# Minibinder mutations against a Streptomyces peptidase inhibitor

The target is a family I36 peptidase inhibitor from an unclassified Streptomyces.

Target sequence: MQVVRTFMGRAAALAAAAGAAVVLAGSPASASVGGFWSTTCNYGRGCLTLANGSGQGGPVWNLDGCGAGDVQDYFRSGQAHGNRVRVTYVNNTWDEIAPWTSRPLDGNNLAVWVYVYC

Starting binder: PEELIEAVIANLSGEEDKEYLRRLFRVVKGDAEGIEALIKMVNGEMSPEAFAAFLRENKDRFRQ

The two are predicted to dock like this:
Amino acid sequence: MQVVRTFMGRAAALAAAAGAAVVLAGSPASASVGGFWSTTCNYGRGCLTLANGSGQGGPVWNLDGCGAGDVQDYFRSGQAHGNRVRVTYVNNTWDEIAPWTSRPLDGNNLAVWVYVYC
Amino acid sequence: PEELIEAVIANLSGEEDKEYLRRLFRVVKGDAEGIEALIKMVNGEMSPEAFAAFLRENKDRFRQ
């Protein structure tokens, strides 16, 4: 589903903005997948490698957990050990990393979500 | 401007679309130029690709 296509016909939504009570409860900002930075992709983990620079501990984000998680950076590659991983970008496109594979990612598109299939 | 985005979210019909826009709002939260760009994308004045390019051109501000 493309968010932009849903938005293009939404001029009436802007007119409804006045007086809207904002109830944004239920957004799962509490995604279960976290991680840590390392110089390596630890065995058994899905990993996303920064396109540029380094986190605290190294350029490789090691995923920890199953399900959805937030990320907010540019990654040039990913490695899935035993679990399929989906990376979703800010323009609502995604890449999937098949189990036991490594592949390039779109390092020019801000990654905003990850999903680890367990 | 933030109230405008929140009203747009409230009027979307699907939970996936709401979650996506909420996520983008968190990406640009606290950045006036970022919020303005998000509003333009929502209004159809800026494509998703153009929005992604804006973020990329300013990536130090929007990385975590």

All structures and changes in binding described here come from prediction, not measurement.

## Trial 1: leucine 21 to phenylalanine, arginine 23 to glycine, leucine 55 to tyrosine

The starting binder is the baseline, the design to beat. On its second helix, Leu21 has no stable target contact, while Arg23 forms a salt bridge with target Asp70, hydrogen-bonds to Gln72 and the Val71 and Val112 backbone, and rests against Trp113. Binder Leu55, on the fourth helix, touches target Val90. How do the three mutations fare together?

Result: The variant is predicted to bind far more weakly, with no reliable placement on the target. Glycine cannot supply arginine's side-chain bonds, a plausible cause, though either other mutation could contribute.

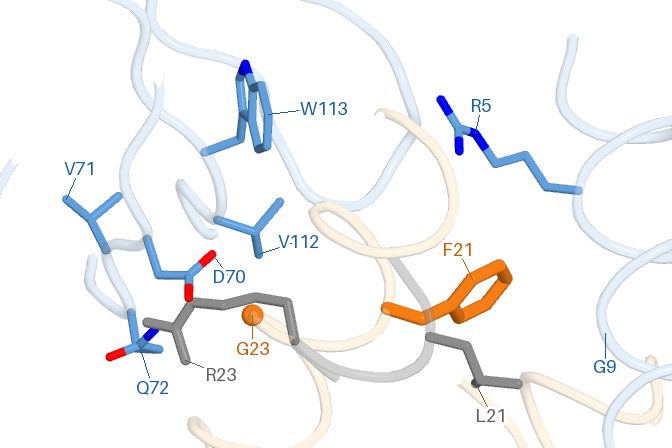
Binder arginine 23 to glycine and leucine 21 to phenylalanine (old side chains gray, new orange), with target residues including Asp70, Val112 and Trp113 in blue. Dashes in these pictures mark polar contacts in a single prediction; the text counts only contacts that most of the models share.

## Trial 2: arginine 22 to alanine

Binder Arg22, on the second helix, makes no lasting target contact. What does shortening it do?

Result: Predicted binding is essentially unchanged, and the baseline stays. The binder shifts, but Ala22 also makes no lasting contact, suggesting that this arginine contributes little.

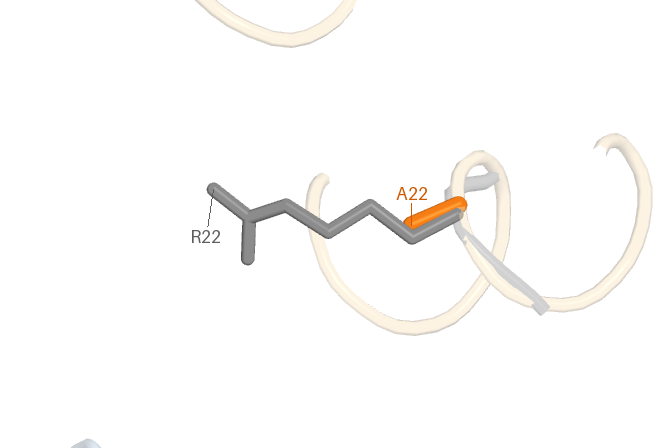
Binder arginine 22 to alanine, with no target residue near enough to show.

## Trial 3: methionine 41 to tryptophan

Binder Met41, on the third helix, also lacks a steady target contact. What happens with a larger side chain?

Result: Tryptophan is predicted to destabilize the complex severely, leaving no dependable binding arrangement. The contacts do not explain this; the rigid rings may crowd the binder's own fold or the nearby target.

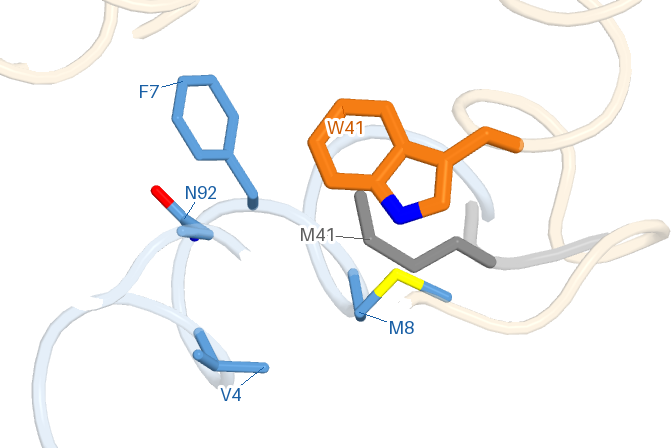
Binder methionine 41 to tryptophan, near target Phe7, Met8 and Asn92.

## Trial 4: glutamate 19 to asparagine

Binder Glu19, on the second helix, lies against target Trp113. How does a shorter, neutral residue compare?

Result: The mutation is predicted to stabilize the complex, and this design becomes the baseline. Asn19 has no steady target contact, and the binder repositions. In the new baseline, binder Arg26 holds the backbone hydrogen bonds to target Val71 and Val112 that Arg23 used to make. The gain may come from this reseating, or from removing a charge beside an aromatic ring.

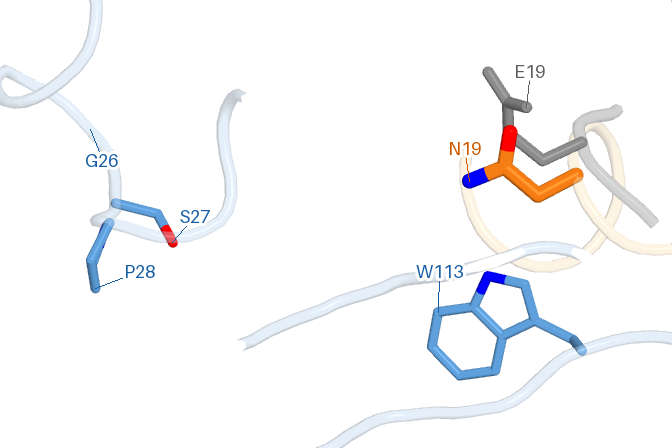
Binder glutamate 19 to asparagine, near target Pro28 and Trp113.

## Trial 5: arginine 23 to methionine, arginine 26 to lysine, phenylalanine 51 to tyrosine

Binder Arg23 now rests on target Val112 and Trp113. Binder Arg26 pairs with target Asp70 and bonds to the Val71 and Val112 backbone, while binder Phe51, on the fourth helix, touches target Val90. What is the combined effect?

Result: Predicted binding is much worse, and no clear pose emerges. Lysine keeps the charge but lacks arginine's broad array of hydrogen-bond donors, and tyrosine adds a hydroxyl to a nonpolar contact. Either could matter, but no mutation is isolated.

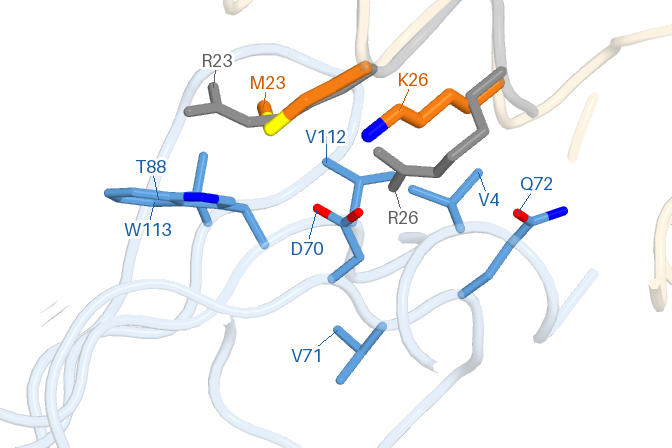
Binder arginine 26 to lysine and arginine 23 to methionine, beside target Asp70, Val112 and Trp113.

## Trial 6: arginine 63 to glutamine

Near the binder's C-terminus, Arg63 forms a salt bridge with target Asp73 and a hydrogen bond to the Asn52 backbone. What follows from removing its charge?

Result: The variant is predicted to bind about as well, so the baseline stands. Gln63 hydrogen-bonds to target Asp73 and lies against Tyr74. Elsewhere, binder Asp17 gains a salt bridge with target Arg5, and both Asp17 and Tyr20 reach target Phe7. These contacts may offset the lost ones.

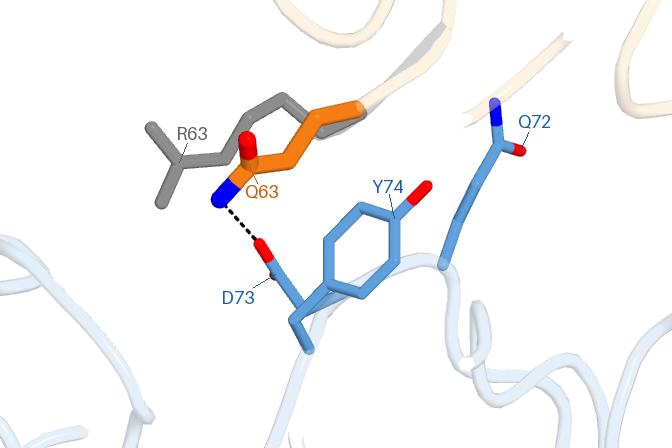
Binder arginine 63 to glutamine, beside target Gln72, Asp73 and Tyr74.

## Trial 7: phenylalanine 51 to asparagine

Binder Phe51 sits against target Val90. How does a small polar residue do there?

Result: A large loss of binding is predicted, with no trustworthy pose. Asparagine probably covers the nonpolar valine poorly and may leave a gap in the binder's core.

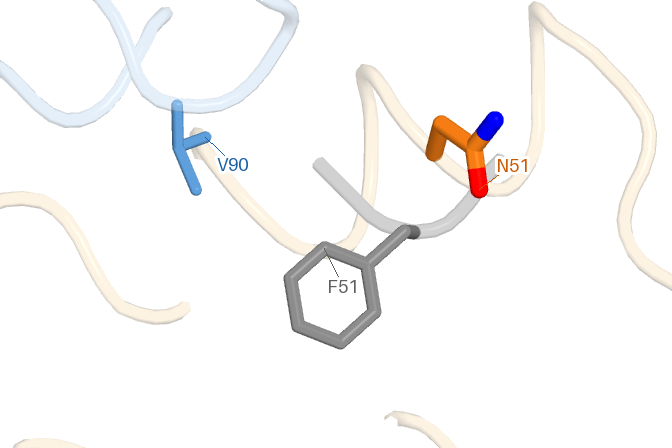
Binder phenylalanine 51 to asparagine, beside target Val90.

## Trial 8: tyrosine 20 to leucine

Binder Tyr20, on the second helix, hydrogen-bonds to the target's Val90 backbone and leans on Asn92. What does leucine change?

Result: This variant is predicted to bind much more weakly. Leu20 still touches target Asn92, but the hydrogen bond disappears and the binder moves. New contacts, from binder Leu12 to target Arg10 and binder Leu21 to target Phe7, do not compensate. Tyrosine's ring and hydroxyl probably help fix the helix in place.

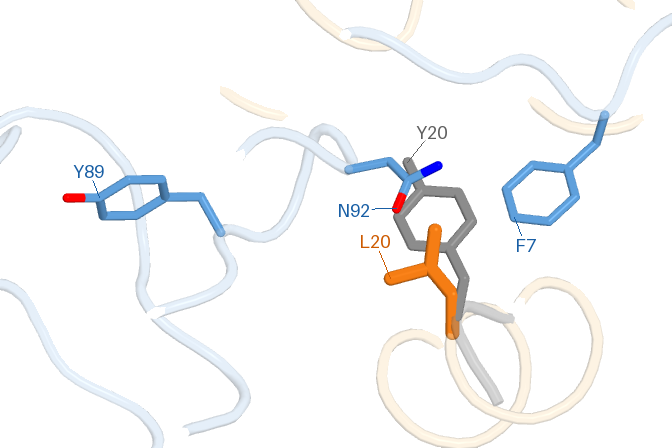
Binder tyrosine 20 to leucine, near target Phe7, Tyr89 and Asn92.

## Trial 9: glutamine 64 to tyrosine

The binder's last residue, Gln64, rests against target Gln72, and their backbones share a hydrogen bond. How does an aromatic residue compare?

Result: Tyrosine is predicted to destabilize the complex greatly. Tyr64 keeps the backbone bond, adds another to the target's Asp70 backbone and touches Val71, while the binder shifts. These added contacts do not explain the loss, although accommodating the ring may disturb the fit elsewhere.

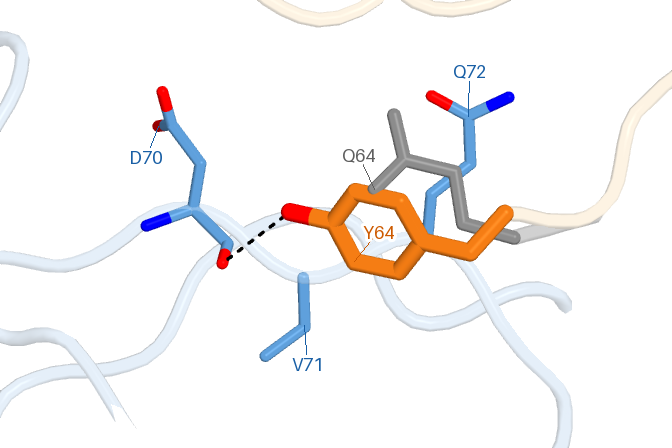
Binder glutamine 64 to tyrosine, beside target Asp70, Val71 and Gln72.

## Trial 10: arginine 23 to asparagine

Binder Arg23 lies across target Val112 and Trp113. What happens when it becomes short and neutral?

Result: Predicted binding hardly moves, and the baseline is retained. Asn23 touches the same residues. The binder shifts, bringing its Tyr20 against target Leu14 and letting its Arg26 hydrogen-bond to target Gln72. With Arg26 serving target Asp70, position 23 apparently needs no positive charge.

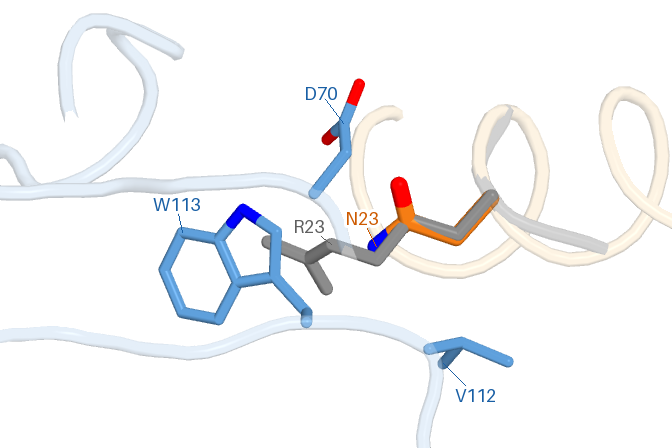
Binder arginine 23 to asparagine, near target Asp70, Val112 and Trp113.

## Trial 11: asparagine 19 to glutamate, glutamate 49 to asparagine, arginine 63 to glutamine

Binder Asn19 has no steady contact, and Glu49, on the fourth helix, only grazes target Asn91. Binder Arg63 engages target Asp73 and Asn52. How does this set perform?

Result: The design is predicted to bind far worse and finds no convincing position. Gln63 alone was neutral, so suspicion falls on restoring Glu19, which undoes the earlier gain, on Asn49, or on the combination.

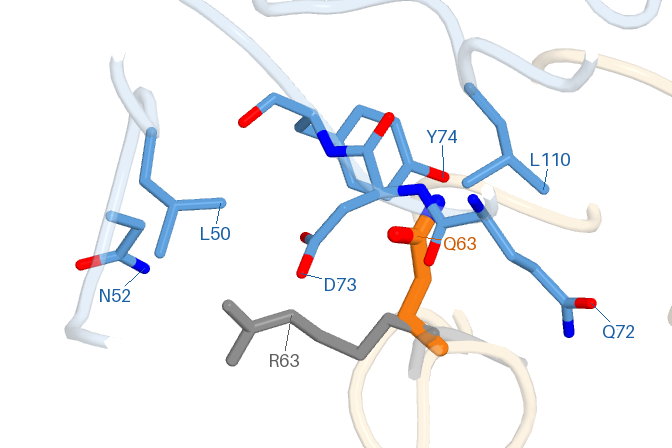
Binder arginine 63 to glutamine, near target Asn52, Asp73 and Tyr74.

## Trial 12: tyrosine 20 to leucine, arginine 23 to glutamine, arginine 63 to phenylalanine

Binder Tyr20 bonds to the target's Val90 backbone, Arg23 touches target Val112 and Trp113, and Arg63 pairs with target Asp73. What comes of replacing all three?

Result: Together they are predicted to destabilize the complex sharply, leaving its arrangement uncertain. Leu20 was very damaging alone and could account for this. Phe63 also cannot pair with the aspartate, but its share is unknown.

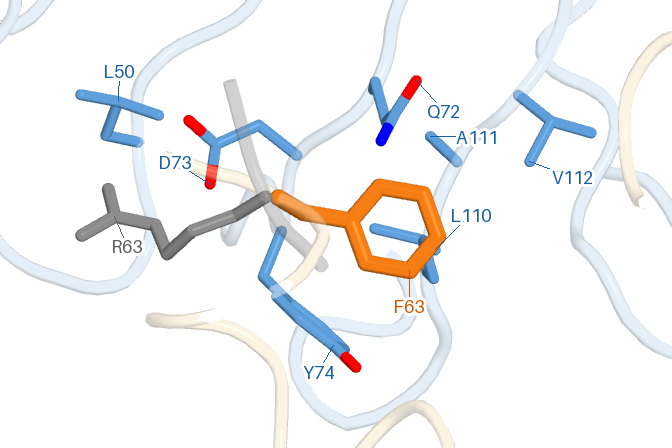
Binder arginine 63 to phenylalanine, near target Gln72, Asp73 and Tyr74.

## Trial 13: leucine 24 to tyrosine

Binder Leu24, on the second helix, meets target Val90 alongside binder Phe51 and Leu55. How does tyrosine suit this spot?

Result: Much weaker binding is predicted, without a well-defined pose. The space around target Val90 is probably too snug, or too nonpolar, for a ring carrying a hydroxyl.

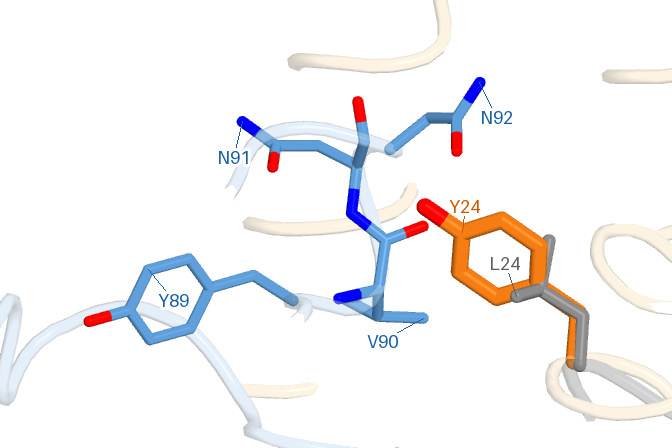
Binder leucine 24 to tyrosine, near target Val90, Asn91 and Asn92.

## Trial 14: alanine 52 to serine

Binder Ala52, on the fourth helix, just brushes target Val90, Asn91 and Asn109. What does adding a hydroxyl do?

Result: Predicted binding stays about level, and serine is not carried forward. The binder shifts and Ser52 hydrogen-bonds to target Asn109, a bond that may merely replace those both groups make with water.

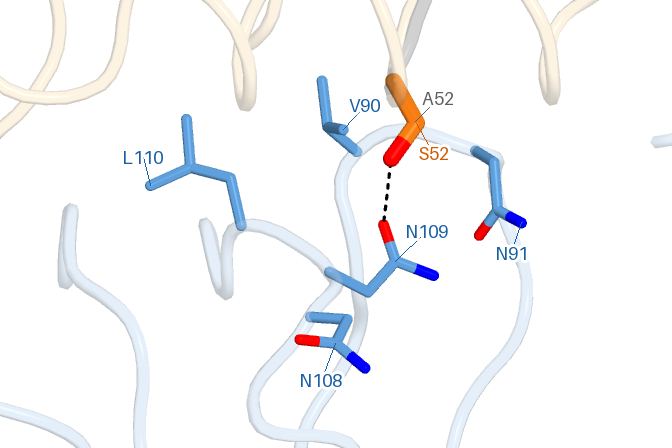
Binder alanine 52 to serine, near target Val90, Asn91 and Asn109.

## Trial 15: tyrosine 20 to glutamine, arginine 23 to glutamate, glutamine 64 to leucine

Binder Tyr20 contacts target Val90 and Asn92, Arg23 rests on target Val112 and Trp113, and Gln64 meets target Gln72. What do these mutations do together?

Result: The variant is predicted to bind far more weakly, and its placement is unresolved. Losing the tyrosine probably hurts again, and Glu23 may repel nearby target Asp70, but the effects cannot be separated.

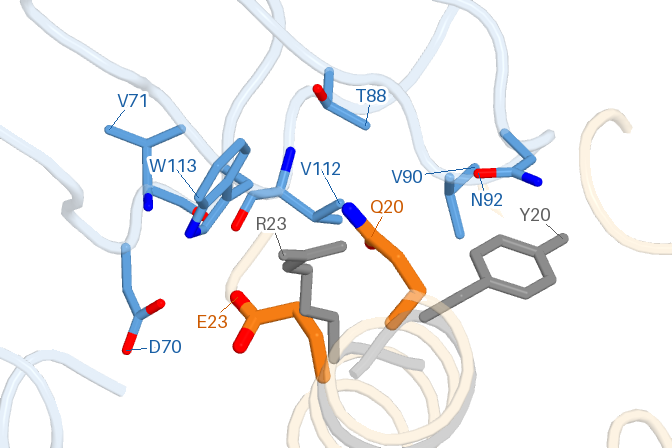
Binder tyrosine 20 to glutamine and arginine 23 to glutamate, near target Asp70, Val90 and Trp113.

## Trial 16: leucine 24 to phenylalanine, arginine 26 to histidine, leucine 55 to isoleucine

Binder Leu24 and Leu55 touch target Val90, and binder Arg26 ties together target Asp70 and the Val71 and Val112 backbone. How does the variant compare?

Result: It is predicted to bind much worse, with no credible pose. Histidine, shorter and mostly uncharged, is unlikely to reproduce arginine's bonds, and reshaping both leucines could spoil the fit around Val90. None can be singled out.

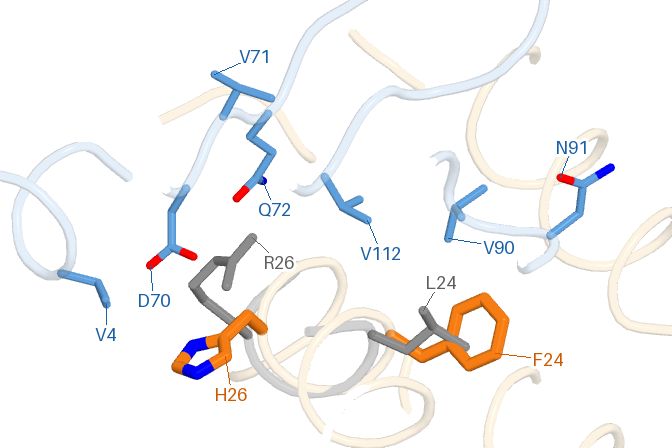
Binder arginine 26 to histidine and leucine 24 to phenylalanine, near target Asp70, Val90 and Val112.

## Trial 17: asparagine 11 to alanine, glutamate 49 to aspartate, arginine 63 to glutamine

Binder Asn11, on the first helix, has no lasting contact. Binder Glu49 skims target Asn91, and Arg63 engages target Asp73 and Asn52. What is the net effect?

Result: This design is predicted to bind more tightly and becomes the baseline, keeping Asn19. Binder Ala11 touches target Ala12, Asp49 hydrogen-bonds to target Asn91, and Gln63 bonds to target Asp73 while lying against Tyr74. Binder Tyr20 also reaches target Phe7. Since Gln63 alone was neutral, the small nonpolar contact or the shorter acid's bond may supply the gain, but neither is tested separately.

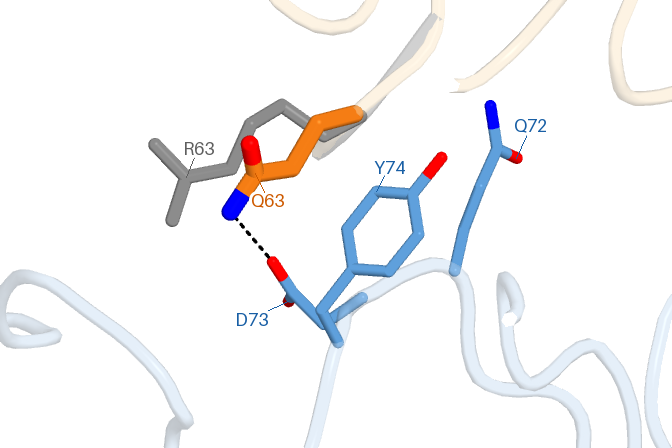
Binder arginine 63 to glutamine, alongside target Gln72, Asp73 and Tyr74.

## Trial 18: lysine 59 to glutamate

Binder Lys59, on the fourth helix, lies against target Tyr74. What does reversing its charge do?

Result: The mutation is predicted to destabilize the complex badly, and no reliable pose remains. Lysine's long, positively tipped chain suits an aromatic ring, whereas glutamate probably covers it less well and may repel neighboring target Asp73.

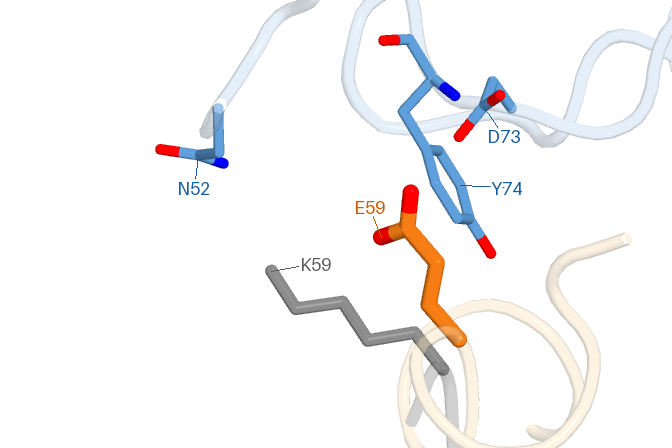
Binder lysine 59 to glutamate, near target Asn52, Asp73 and Tyr74.

## The best design

The design from trial 17 is the best overall, and is predicted to bind far better than the starting binder. It carries asparagine 11 to alanine, glutamate 19 to asparagine, glutamate 49 to aspartate and arginine 63 to glutamine.

Final binder: PEELIEAVIAALSGEEDKNYLRRLFRVVKGDAEGIEALIKMVNGEMSPDAFAAFLRENKDRFQQ

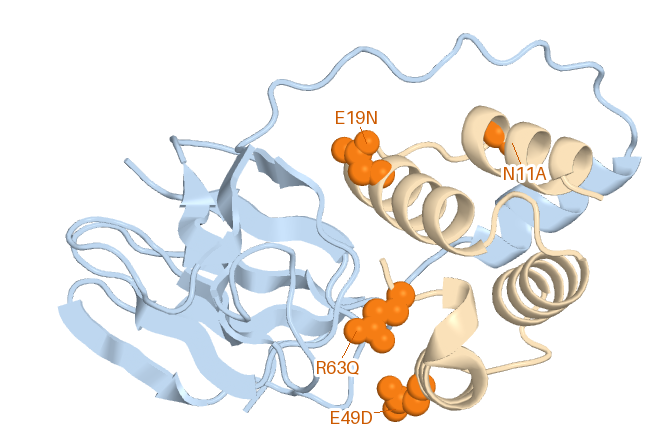
The final complex, with the target pale blue, the binder pale orange and the mutated side chains as orange spheres.

## What this target wants from a binder

The predictions favor close nonpolar cover of target Val90 by binder Leu24, Phe51 and Leu55, with Tyr20 bonding to its backbone. They also favor arginine at binder position 26, facing target Asp70 and the Val71 and Val112 backbone, although that residue is only ever changed in combinations. Along target Gln72, Asp73 and Tyr74, they favor Lys59 and Gln64, with either arginine or glutamine at 63.

At the margins, the modelled binder does better with asparagine than glutamate at 19, and with Ala11, Asp49 and Gln63 as a set. Alanine at 22, asparagine at 23 and serine at 52 are each tolerated.

The predictions argue against tyrosine at 24 or 64, tryptophan at 41, a small polar residue at 51, leucine at 20 and a negative charge at 59. They also show that extra contacts alone do not guarantee a better design.